Scientist: The target is a GIY-YIG domain-containing protein from Candidatus Magasanikbacteria: MSEKNILYILQSLSHKDKFYVGITNRENERIDEHNRGQTISTKKYRPWKVIYTEEFENKSESMKREKYLKSINGYKERLEIIEKNKTK

The starting binder is a nanobody: QVQLQESGGGLVQPGGSLRLSCTASESISSLLSVGWYRQISGKERELVARINIGDGGTDYSDSVKGRFTITRDNTKNTVYLQMNSLKRGDTAVYYCNAFSREGDFYVFIWGQGTQVTVSS

Co-folded model of the target and the binder:
Amino acid sequence: MSEKNILYILQSLSHKDKFYVGITNRENERIDEHNRGQTISTKKYRPWKVIYTEEFENKSESMKREKYLKSINGYKERLEIIEKNKTK
Amino acid sequence: QVQLQESGGGLVQPGGSLRLSCTASESISSLLSVGWYRQISGKERELVARINIGDGGTDYSDSVKGRFTITRDNTKNTVYLQMNSLKRGDTAVYYCNAFSREGDFYVFIWGQGTQVTVSS
């Protein structure tokens, strides 16, 4: 089976206007790391909820997608995804 | 973090016009987008209009297309919402909103809101 590569978006439940975009091949473990405070940058805004995932066949495609969604050119799609999926 | 200040709300008769202003405490060129949401009493906050700072692209809700226009003035760090042909259903608190990158995060930033009341 090919390794799955996942792009994910988190919403902070303590600061509901904050969102984090990342990639992983270990979705559940990575989310647990964020919520246990093992990632310095995301620790302050715990707890985090996964609001969106996208699967890719290889790491190169997931990295390209992440770069696009983090870019100025990807703003409309990033915003649409967040608006559709965020906790109100 | 950038701060947003709305102005220009008020009372207007149906068919009238208002222009809302949203002034940012820092350059708007550093933001991803700026726009307006509104909250009609008893309802969830909804998008009205948004402008992408990078390419100038705009997005409008169907309920305001052709009546409202969003524009920006980078030299004044201000985004405007021109509201024409106002209807009683446009009565709401209007919030300026920015979408920004803060390190590894994406953040919605809100103004305090300005009341628009359309009434005869």
């Amino acid at each position: 089976m090919s390794e799955k590569n996942i792009l994910y978006i988190l919403q902070s439940l303590s600061h509901k206007d904050k969102f984090y975009v990342g990639i992983t091949n270990r979705e559940n473990e990575r989310i647990d790391e964020h919520n246990r405070g093992q990632t310095i940058s995301t620790k302050k805004y715990r707890p985090w909820k996964v609001i969106y995932t996208e699967e890719f066949e290889n790491k190169s495609e997931s990295m390209k997608r992440e770069k696009y969604l983090k870019s100025i050119n990807g703003y409309k799609e990033r915003l649409e995804i967040i608006e559709k999926n965020k906790t109100k | 973090q950038v701060q947003l200040q709305e102005s220009g709300g008020g009372l207007v008769q149906p068919g009238g016009s208002l222009r809302l202003s949203c002034t940012a405490s820092e350059s708007i060129s550093s933001l991803l987008s700026v726009g307006w949401y509104r909250q009609i009493s008893g309802k969830e906050r909804e998008l009205v209009a948004r402008i992408n700072i990078g390419d100038g692209g705009t997005d409008y809700s169907d309920s305001v297309k052709g009546r409202f226009t969003i524009t920006r003035d980078n030299t004044k760090n201000t985004v405007y919402l021109q509201m024409n042909s106002l209807k009683r259903g446009d009565t709401a608190v209007y919030y300026c909103n920015a979408f920004s990158r803060e390190g590894d995060f994406y953040v919605f930033i809100w103004g305090q809101g300005t009341q628009v009341t359309v009434s005869s």

Where do they meet?

Colleague: Every structure and outcome here is computed, and none is measured in an assay. Numbering runs sequentially along each chain rather than by an antibody scheme. The binder's CDR3 loop makes backbone hydrogen bonds to target Asp17 and Phe19, along the edge of a strand. Its side chains reach toward target Tyr20, Tyr45 and Trp48 in one direction, and toward a helical face bearing Tyr75, Arg78, Leu79 and Ile82 in the other. CDR2 and the framework also meet that helix. Each trial edits the best design so far, which we call the reference.

Scientist: The first trial puts tyrosine in place of Phe105 and leucine in place of Phe108, both in CDR3. Phe105 lies against target Tyr20, Thr42, Tyr45 and Trp48, and Phe108 against target Asp17, Phe19, Leu79, Ile82 and Glu83. What happens?

Colleague: Predicted binding is greatly reduced, and the starting design remains the reference. The binder cannot be placed reliably. The added hydroxyl may fit poorly, or the lost ring may matter, but the pair leaves that open.

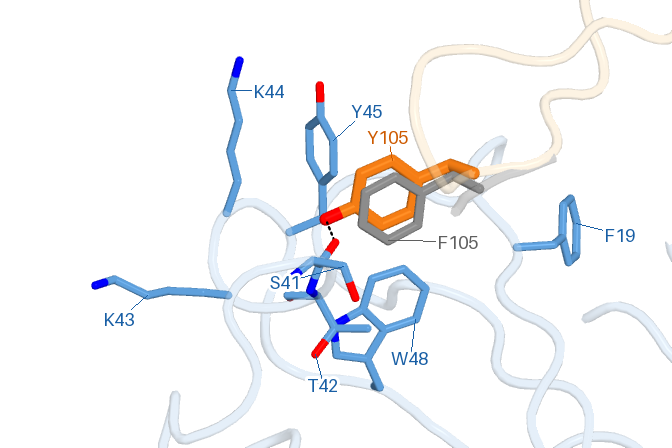
Tyrosine in place of Phe105 near target Thr42, Tyr45 and Trp48, with the old side chain gray, the new one orange and target residues blue. Each close-up shows one of several predicted models, with close polar atoms joined by dashes; the description keeps to bonds found in a majority of the models.

Scientist: What about phenylalanine in place of Asn52, a CDR2 residue touching target Tyr75?

Colleague: Predicted affinity rises, and this becomes the reference. The ring meets target Tyr75, Lys76 and Leu79. Nearby, binder Leu32 now touches Tyr75, the backbone of binder Gly54 hydrogen-bonds to it, and binder Asp55 forms a salt bridge with Lys76. A broad nonpolar ring probably covers this face better and settles the surrounding loops.

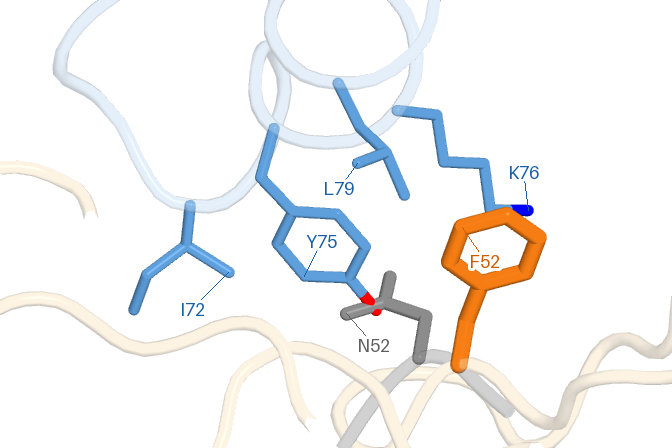
Phenylalanine in place of Asn52, near target Tyr75, Lys76 and Leu79.

Scientist: And serine in place of Gly54, the CDR2 residue with that backbone bond to target Tyr75?

Colleague: Predicted binding is essentially unchanged, so glycine stays. Serine keeps the backbone bond and adds its own hydrogen bond and contact with Tyr75. These may only repay the cost of taking its hydroxyl out of water.

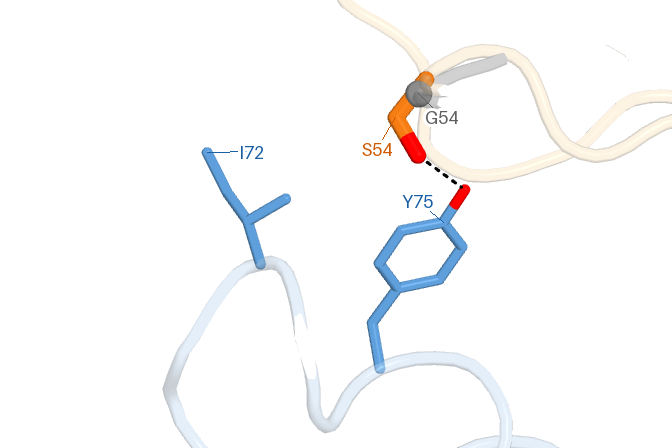
Serine in place of Gly54, near target Ile72 and Tyr75.

Scientist: Next come tryptophan in place of Phe99 and tyrosine in place of Phe108, in CDR3. In the reference, both old rings touch target Leu79 and Ile82, and Phe108 also reaches target Asp17, Phe19 and Lys86.

Colleague: The modelled interaction gets much weaker, and neither edit is kept. Trp99 adds contact with target Phe19, while Tyr108 hydrogen-bonds to target Glu83 and leaves Ile82. The contacts hardly explain so large a fall, though two enlarged residues might crowd their shared patch.

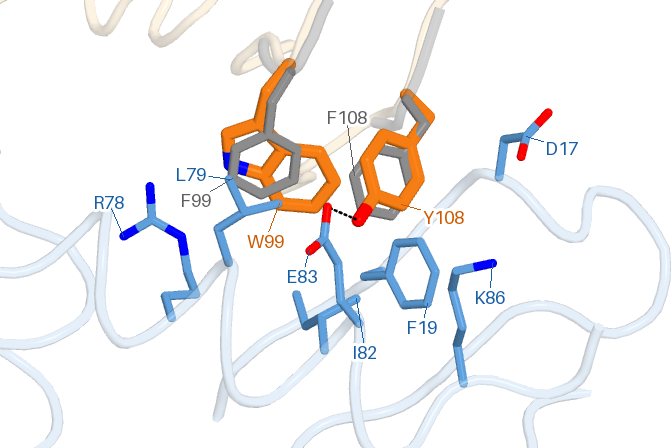
Tryptophan in place of Phe99 and tyrosine in place of Phe108, near target Phe19, Leu79, Ile82 and Glu83.

Scientist: How about glutamine in place of Phe52 with alanine in place of Ile53? The ring covers target Tyr75, Lys76 and Leu79, while Ile53 only grazes Tyr75.

Colleague: That design is a poorer predicted binder. Gln52 touches and hydrogen-bonds to target Tyr75 alone, and Ala53 has no lasting contact. The supporting contacts from binder Leu32, Gly54 and Asp55 disappear. Losing the ring is a plausible cause, though alanine may contribute.

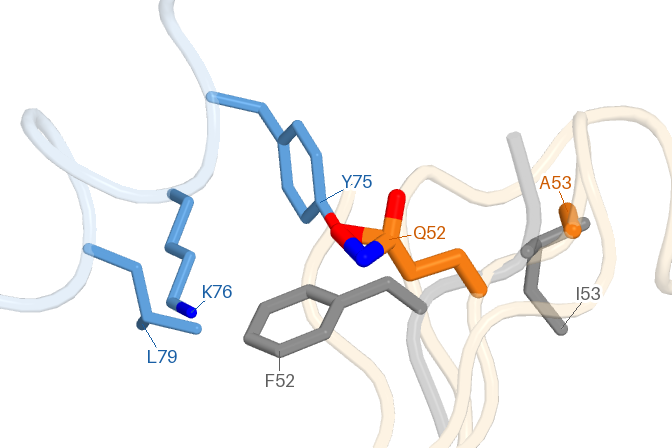
Glutamine in place of Phe52 and alanine in place of Ile53, near target Tyr75, Lys76 and Leu79.

Scientist: In CDR3, what comes of tyrosine in place of Val107, which rests against target Lys18?

Colleague: Predicted affinity falls. Tyrosine still touches Lys18, and binder Asp104 gains a salt bridge to target Lys70, but binder Phe105 loses target Tyr45. The bulkier residue may shift the loop at its neighbour's expense.

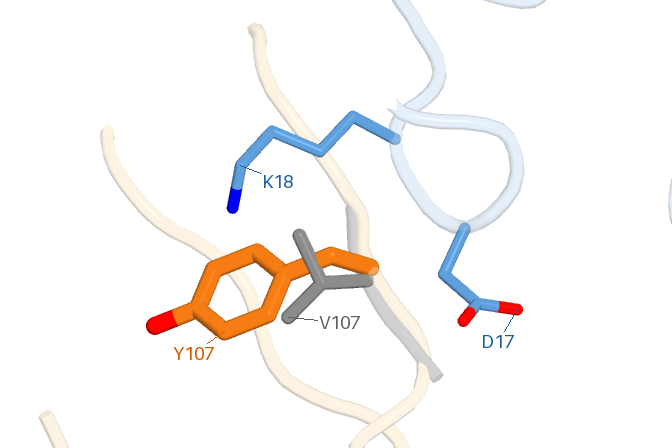
Tyrosine in place of Val107, near target Asp17 and Lys18.

Scientist: Suppose the only edit is isoleucine in place of Phe52, over target Tyr75, Lys76 and Leu79.

Colleague: It is predicted to bind worse. Isoleucine holds Tyr75 and Lys76 but misses Leu79. Being nonpolar is apparently not enough, and a flat ring probably suits this surface better than a branched chain.

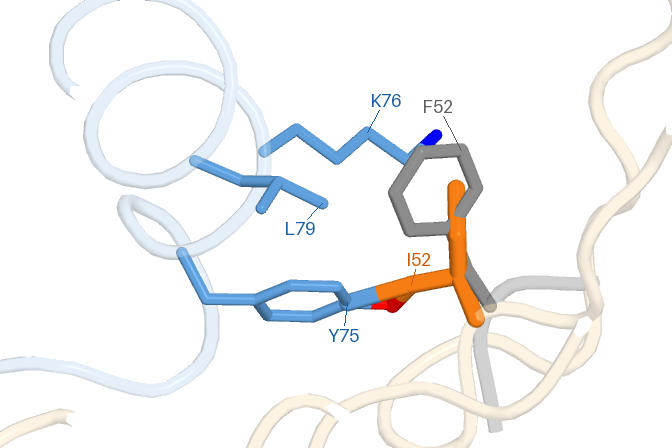
Isoleucine in place of Phe52, near target Tyr75, Lys76 and Leu79.

Scientist: And methionine in place of Phe99, which sits on target Leu79 and Ile82?

Colleague: Predicted binding is reduced. Methionine retains only Leu79. Its flexible chain likely fills the space beside the helix less well than a rigid aromatic ring.

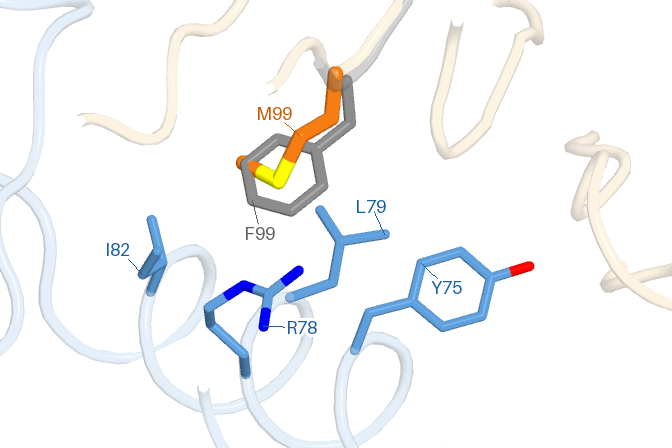
Methionine in place of Phe99, near target Arg78, Leu79 and Ile82.

Scientist: Another trial has leucine in place of Gly54 and isoleucine in place of Phe108. The glycine backbone bonds to target Tyr75, and the ring lies among target Asp17, Phe19, Leu79, Ile82 and Lys86.

Colleague: The modelled interaction gets weaker. Leu54 touches target Ile72 and Tyr75 but lacks the backbone bond. Ile108 keeps its backbone bond to target Asp17 yet loses Leu79 and Ile82, and binder Arg50 also leaves Leu79. Poorer coverage of the helix may be responsible, but neither edit is isolated.

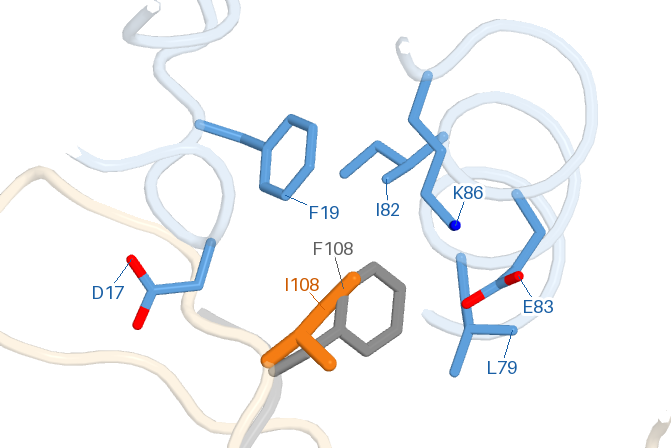
Isoleucine in place of Phe108, near target Phe19, Leu79, Ile82 and Lys86.

Scientist: What does aspartate in place of Phe108 do, where the ring meets target Phe19, Leu79 and Ile82?

Colleague: Predicted affinity falls sharply, and no dependable arrangement of the complex emerges. A negative charge is probably costly on this nonpolar patch, especially with target Asp17 and Glu83 close by.

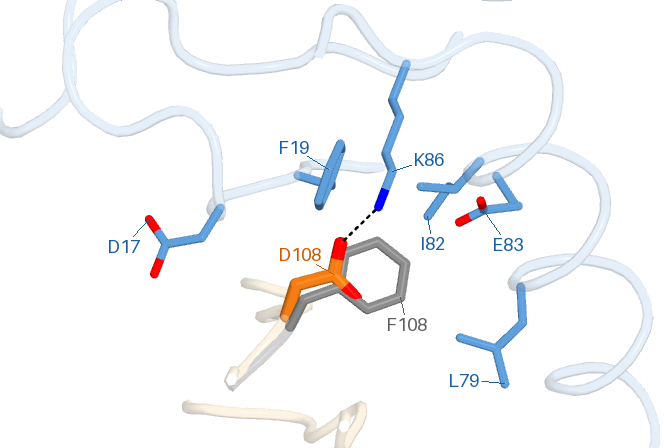
Aspartate in place of Phe108, near target Asp17, Phe19, Ile82 and Glu83.

Scientist: Then there is leucine in place of Phe99, again starting from contact with target Leu79 and Ile82.

Colleague: This is a far poorer predicted binder. Leucine touches only Leu79, and binder Phe108 loses target Lys86. As with methionine, the missing ring is the likely problem, and here it may also disturb the seating of Phe108.

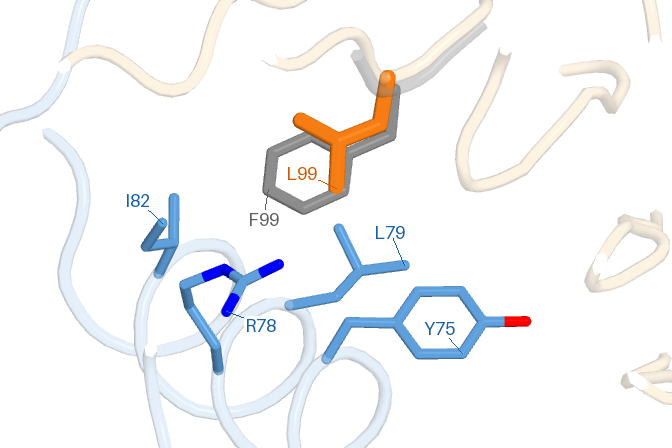
Leucine in place of Phe99, near target Arg78, Leu79 and Ile82.

Scientist: What of proline in place of Phe52 with tryptophan in place of Tyr106? Phe52 covers target Tyr75, Lys76 and Leu79. Tyr106, in CDR3, touches target Val21, Lys70 and Arg78, and its backbone pairs with target Phe19.

Colleague: Predicted binding is reduced. Trp106 keeps the same partners, whereas Pro52 touches only Tyr75. Binder Gly54 loses its bond to Tyr75, and the salt bridges from binder Arg50 to target Glu83 and binder Asp55 to target Lys76 go too. That suggests proline distorts CDR2, although it does not clear tryptophan.

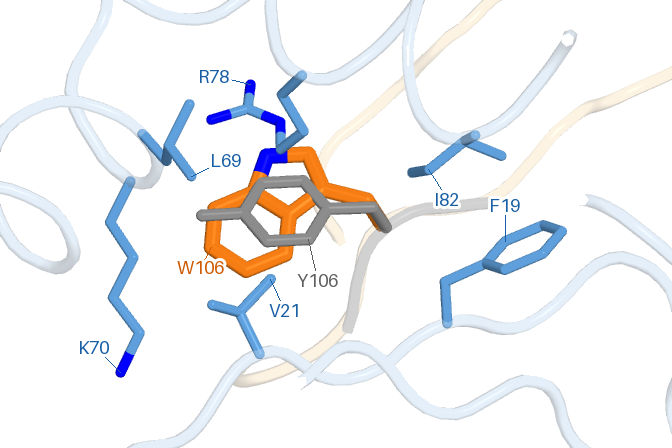
Tryptophan in place of Tyr106, near target Phe19, Val21, Lys70 and Arg78.

Scientist: Now take histidine in place of Phe52 and asparagine in place of Phe108. The old rings lie against target Tyr75 and Phe19 respectively, and both touch target Leu79.

Colleague: The design is predicted to bind far worse. Its placement is too uncertain to read contacts from. Both edits put polar groups against largely nonpolar surfaces, a likely cost that cannot be divided between them.

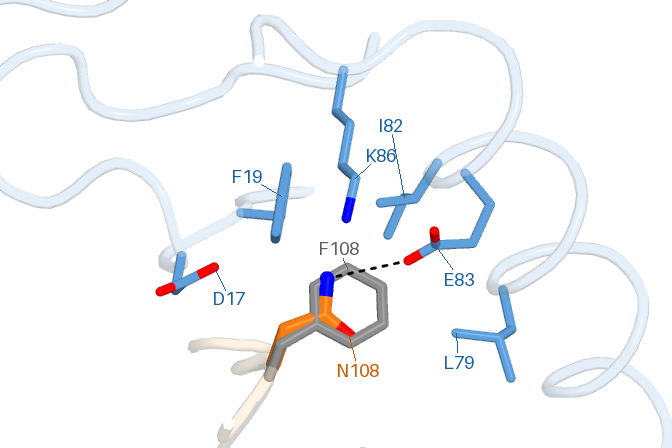
Asparagine in place of Phe108, near target Phe19, Leu79 and Ile82.

Scientist: And tryptophan in place of Phe108 alone, at its site among target Asp17, Phe19, Leu79, Ile82 and Lys86?

Colleague: The modelled interaction gets far weaker. Tryptophan keeps the backbone bond to Asp17 and gains target Glu83, but it loses Phe19, and binder Phe52 comes off Leu79. The larger ring seems to fit differently between strand and helix, so aromatic character alone appears insufficient.

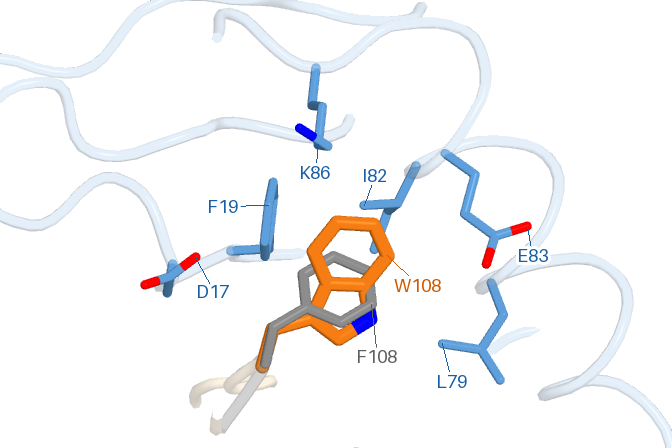
Tryptophan in place of Phe108, near target Phe19, Leu79 and Glu83.

Scientist: What follows from tyrosine in place of Glu102, the CDR3 residue salt-bridged to target Lys18?

Colleague: Predicted affinity falls. Tyrosine finds no persistent partner on the target. The likely cost is the lost charge pair, which a neutral ring cannot supply.

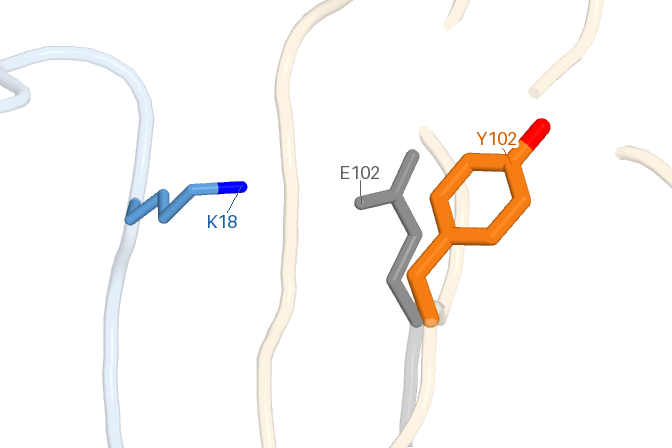
Tyrosine in place of Glu102, near target Lys18.

Scientist: How does glycine in place of Val107 fare, given that valine leans on the same target lysine?

Colleague: It makes a poorer predicted binder, so the reference still carries only the Phe52 edit. Glycine merely brushes target Asp17 and Lys18. Since tyrosine also does worse, valine may offer a suitable size while favoring the extended backbone that pairs with the target strand.

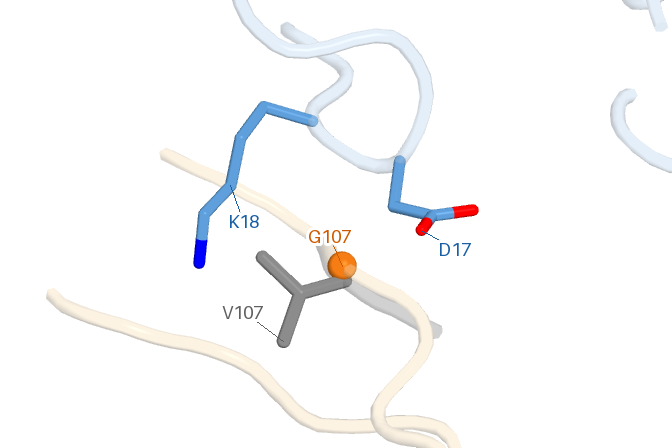
Glycine in place of Val107, near target Asp17 and Lys18.

Scientist: Consider tyrosine in place of Phe99 with glutamate in place of Asp104, both in CDR3. Phe99 touches target Leu79 and Ile82, and Asp104 touches target Tyr20.

Colleague: Predicted binding is improved, and both edits enter the reference. Tyr99 keeps Leu79, gives up Ile82 and hydrogen-bonds to target Arg78. Glu104 keeps Tyr20 and hydrogen-bonds to target Ser41. The backbone bond to target Tyr75 now comes from binder Leu32 instead of Gly54. Each edit preserves its residue's character while reaching a new polar partner, so either or both could account for the gain.

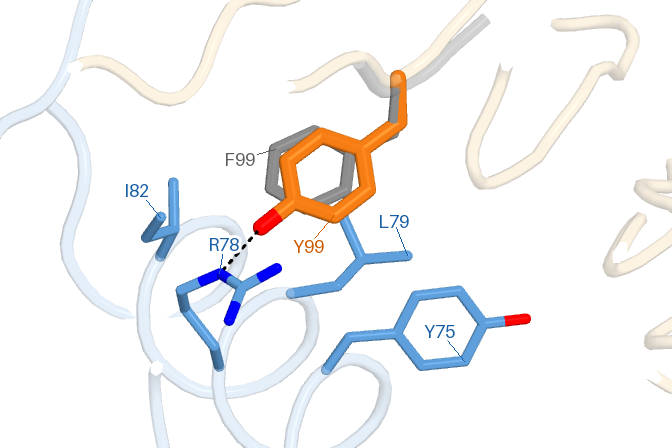
Tyrosine in place of Phe99, near target Arg78, Leu79 and Ile82.

Scientist: What about arginine in place of Tyr99, which bonds to target Arg78 and lies on target Leu79?

Colleague: Predicted binding is greatly reduced, and tyrosine stays. The binder has no trustworthy position on the target. Arginine removes the ring and would put a positive charge near Arg78, both probably unfavorable.

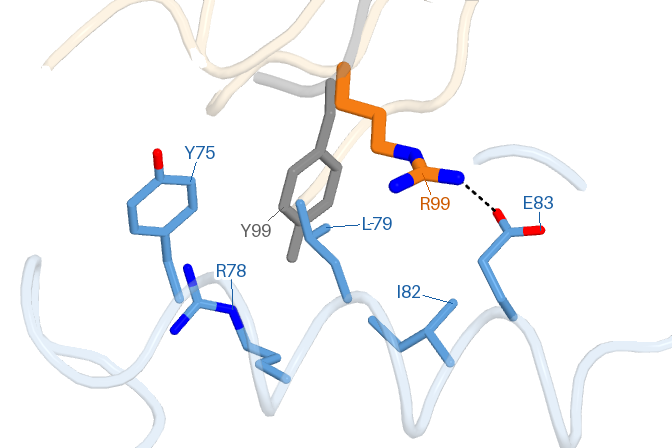
Arginine in place of Tyr99, near target Tyr75, Arg78 and Leu79.

Scientist: And aspartate in place of Gly54 in CDR2, which in this reference only skims target Tyr75?

Colleague: The modelled interaction gets stronger, and the edit is kept. Asp54 touches target Ile72 and Tyr75, hydrogen-bonds to Tyr75 and forms a salt bridge with target Lys76. Binder Tyr99 gains contact with Tyr75, while binder Phe52 loses target Leu79. Serine also bonds to Tyr75 without a clear benefit, so the charge pair is the likely difference, though serine's trial uses an earlier reference.

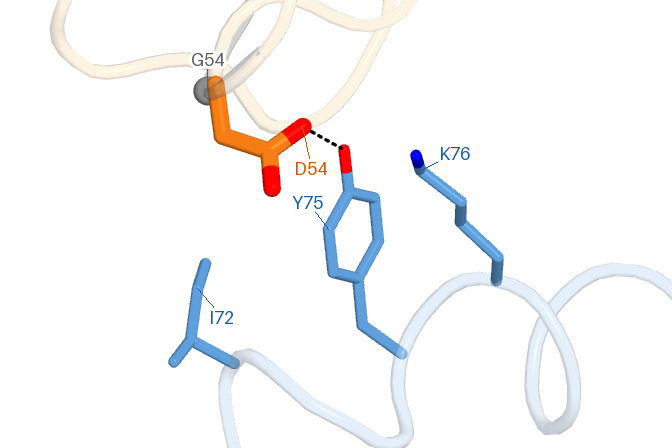
Aspartate in place of Gly54, near target Ile72, Tyr75 and Lys76.

Scientist: Which design is best overall?

Colleague: The one combining Phe52, Asp54, Tyr99 and Glu104, which is predicted to bind far better than the start and has a confidently modelled interface: QVQLQESGGGLVQPGGSLRLSCTASESISSLLSVGWYRQISGKERELVARIFIDDGGTDYSDSVKGRFTITRDNTKNTVYLQMNSLKRGDTAVYYCNAYSREGEFYVFIWGQGTQVTVSS

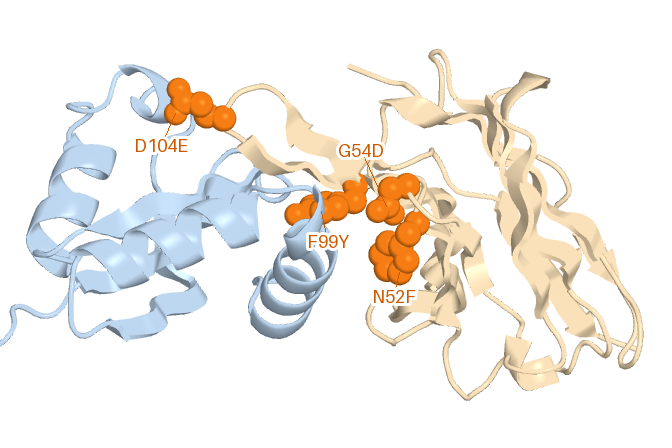
The whole final complex, with the target pale blue, the binder pale orange and side chains that differ from the start as orange spheres.

Scientist: So what does this target want from a binder?

Colleague: The predictions favor a CDR3 whose backbone pairs with target Asp17 and Phe19, with well-fitting aromatic rings around it. Binder position 108 favors phenylalanine between target Phe19, Leu79 and Ile82, and every design replacing it is predicted to bind worse. Position 99 favors a six-membered aromatic ring, with tyrosine able to reach target Arg78, and position 52 favors phenylalanine against target Tyr75. Binder Phe105 and Tyr106 make broad contacts, but they change only in paired edits, so their preferences are less certain.

Around those rings, the predictions favor acidic side chains: binder Asp54 and Asp55 facing target Lys76, binder Glu102 facing target Lys18, and possibly binder Glu104 reaching target Ser41. Valine suits binder position 107 better than glycine or tyrosine does. The predictions argue against trading the central rings for aliphatic or charged side chains, against tryptophan at 108, and against assuming that an extra hydrogen bond or contact means a better design.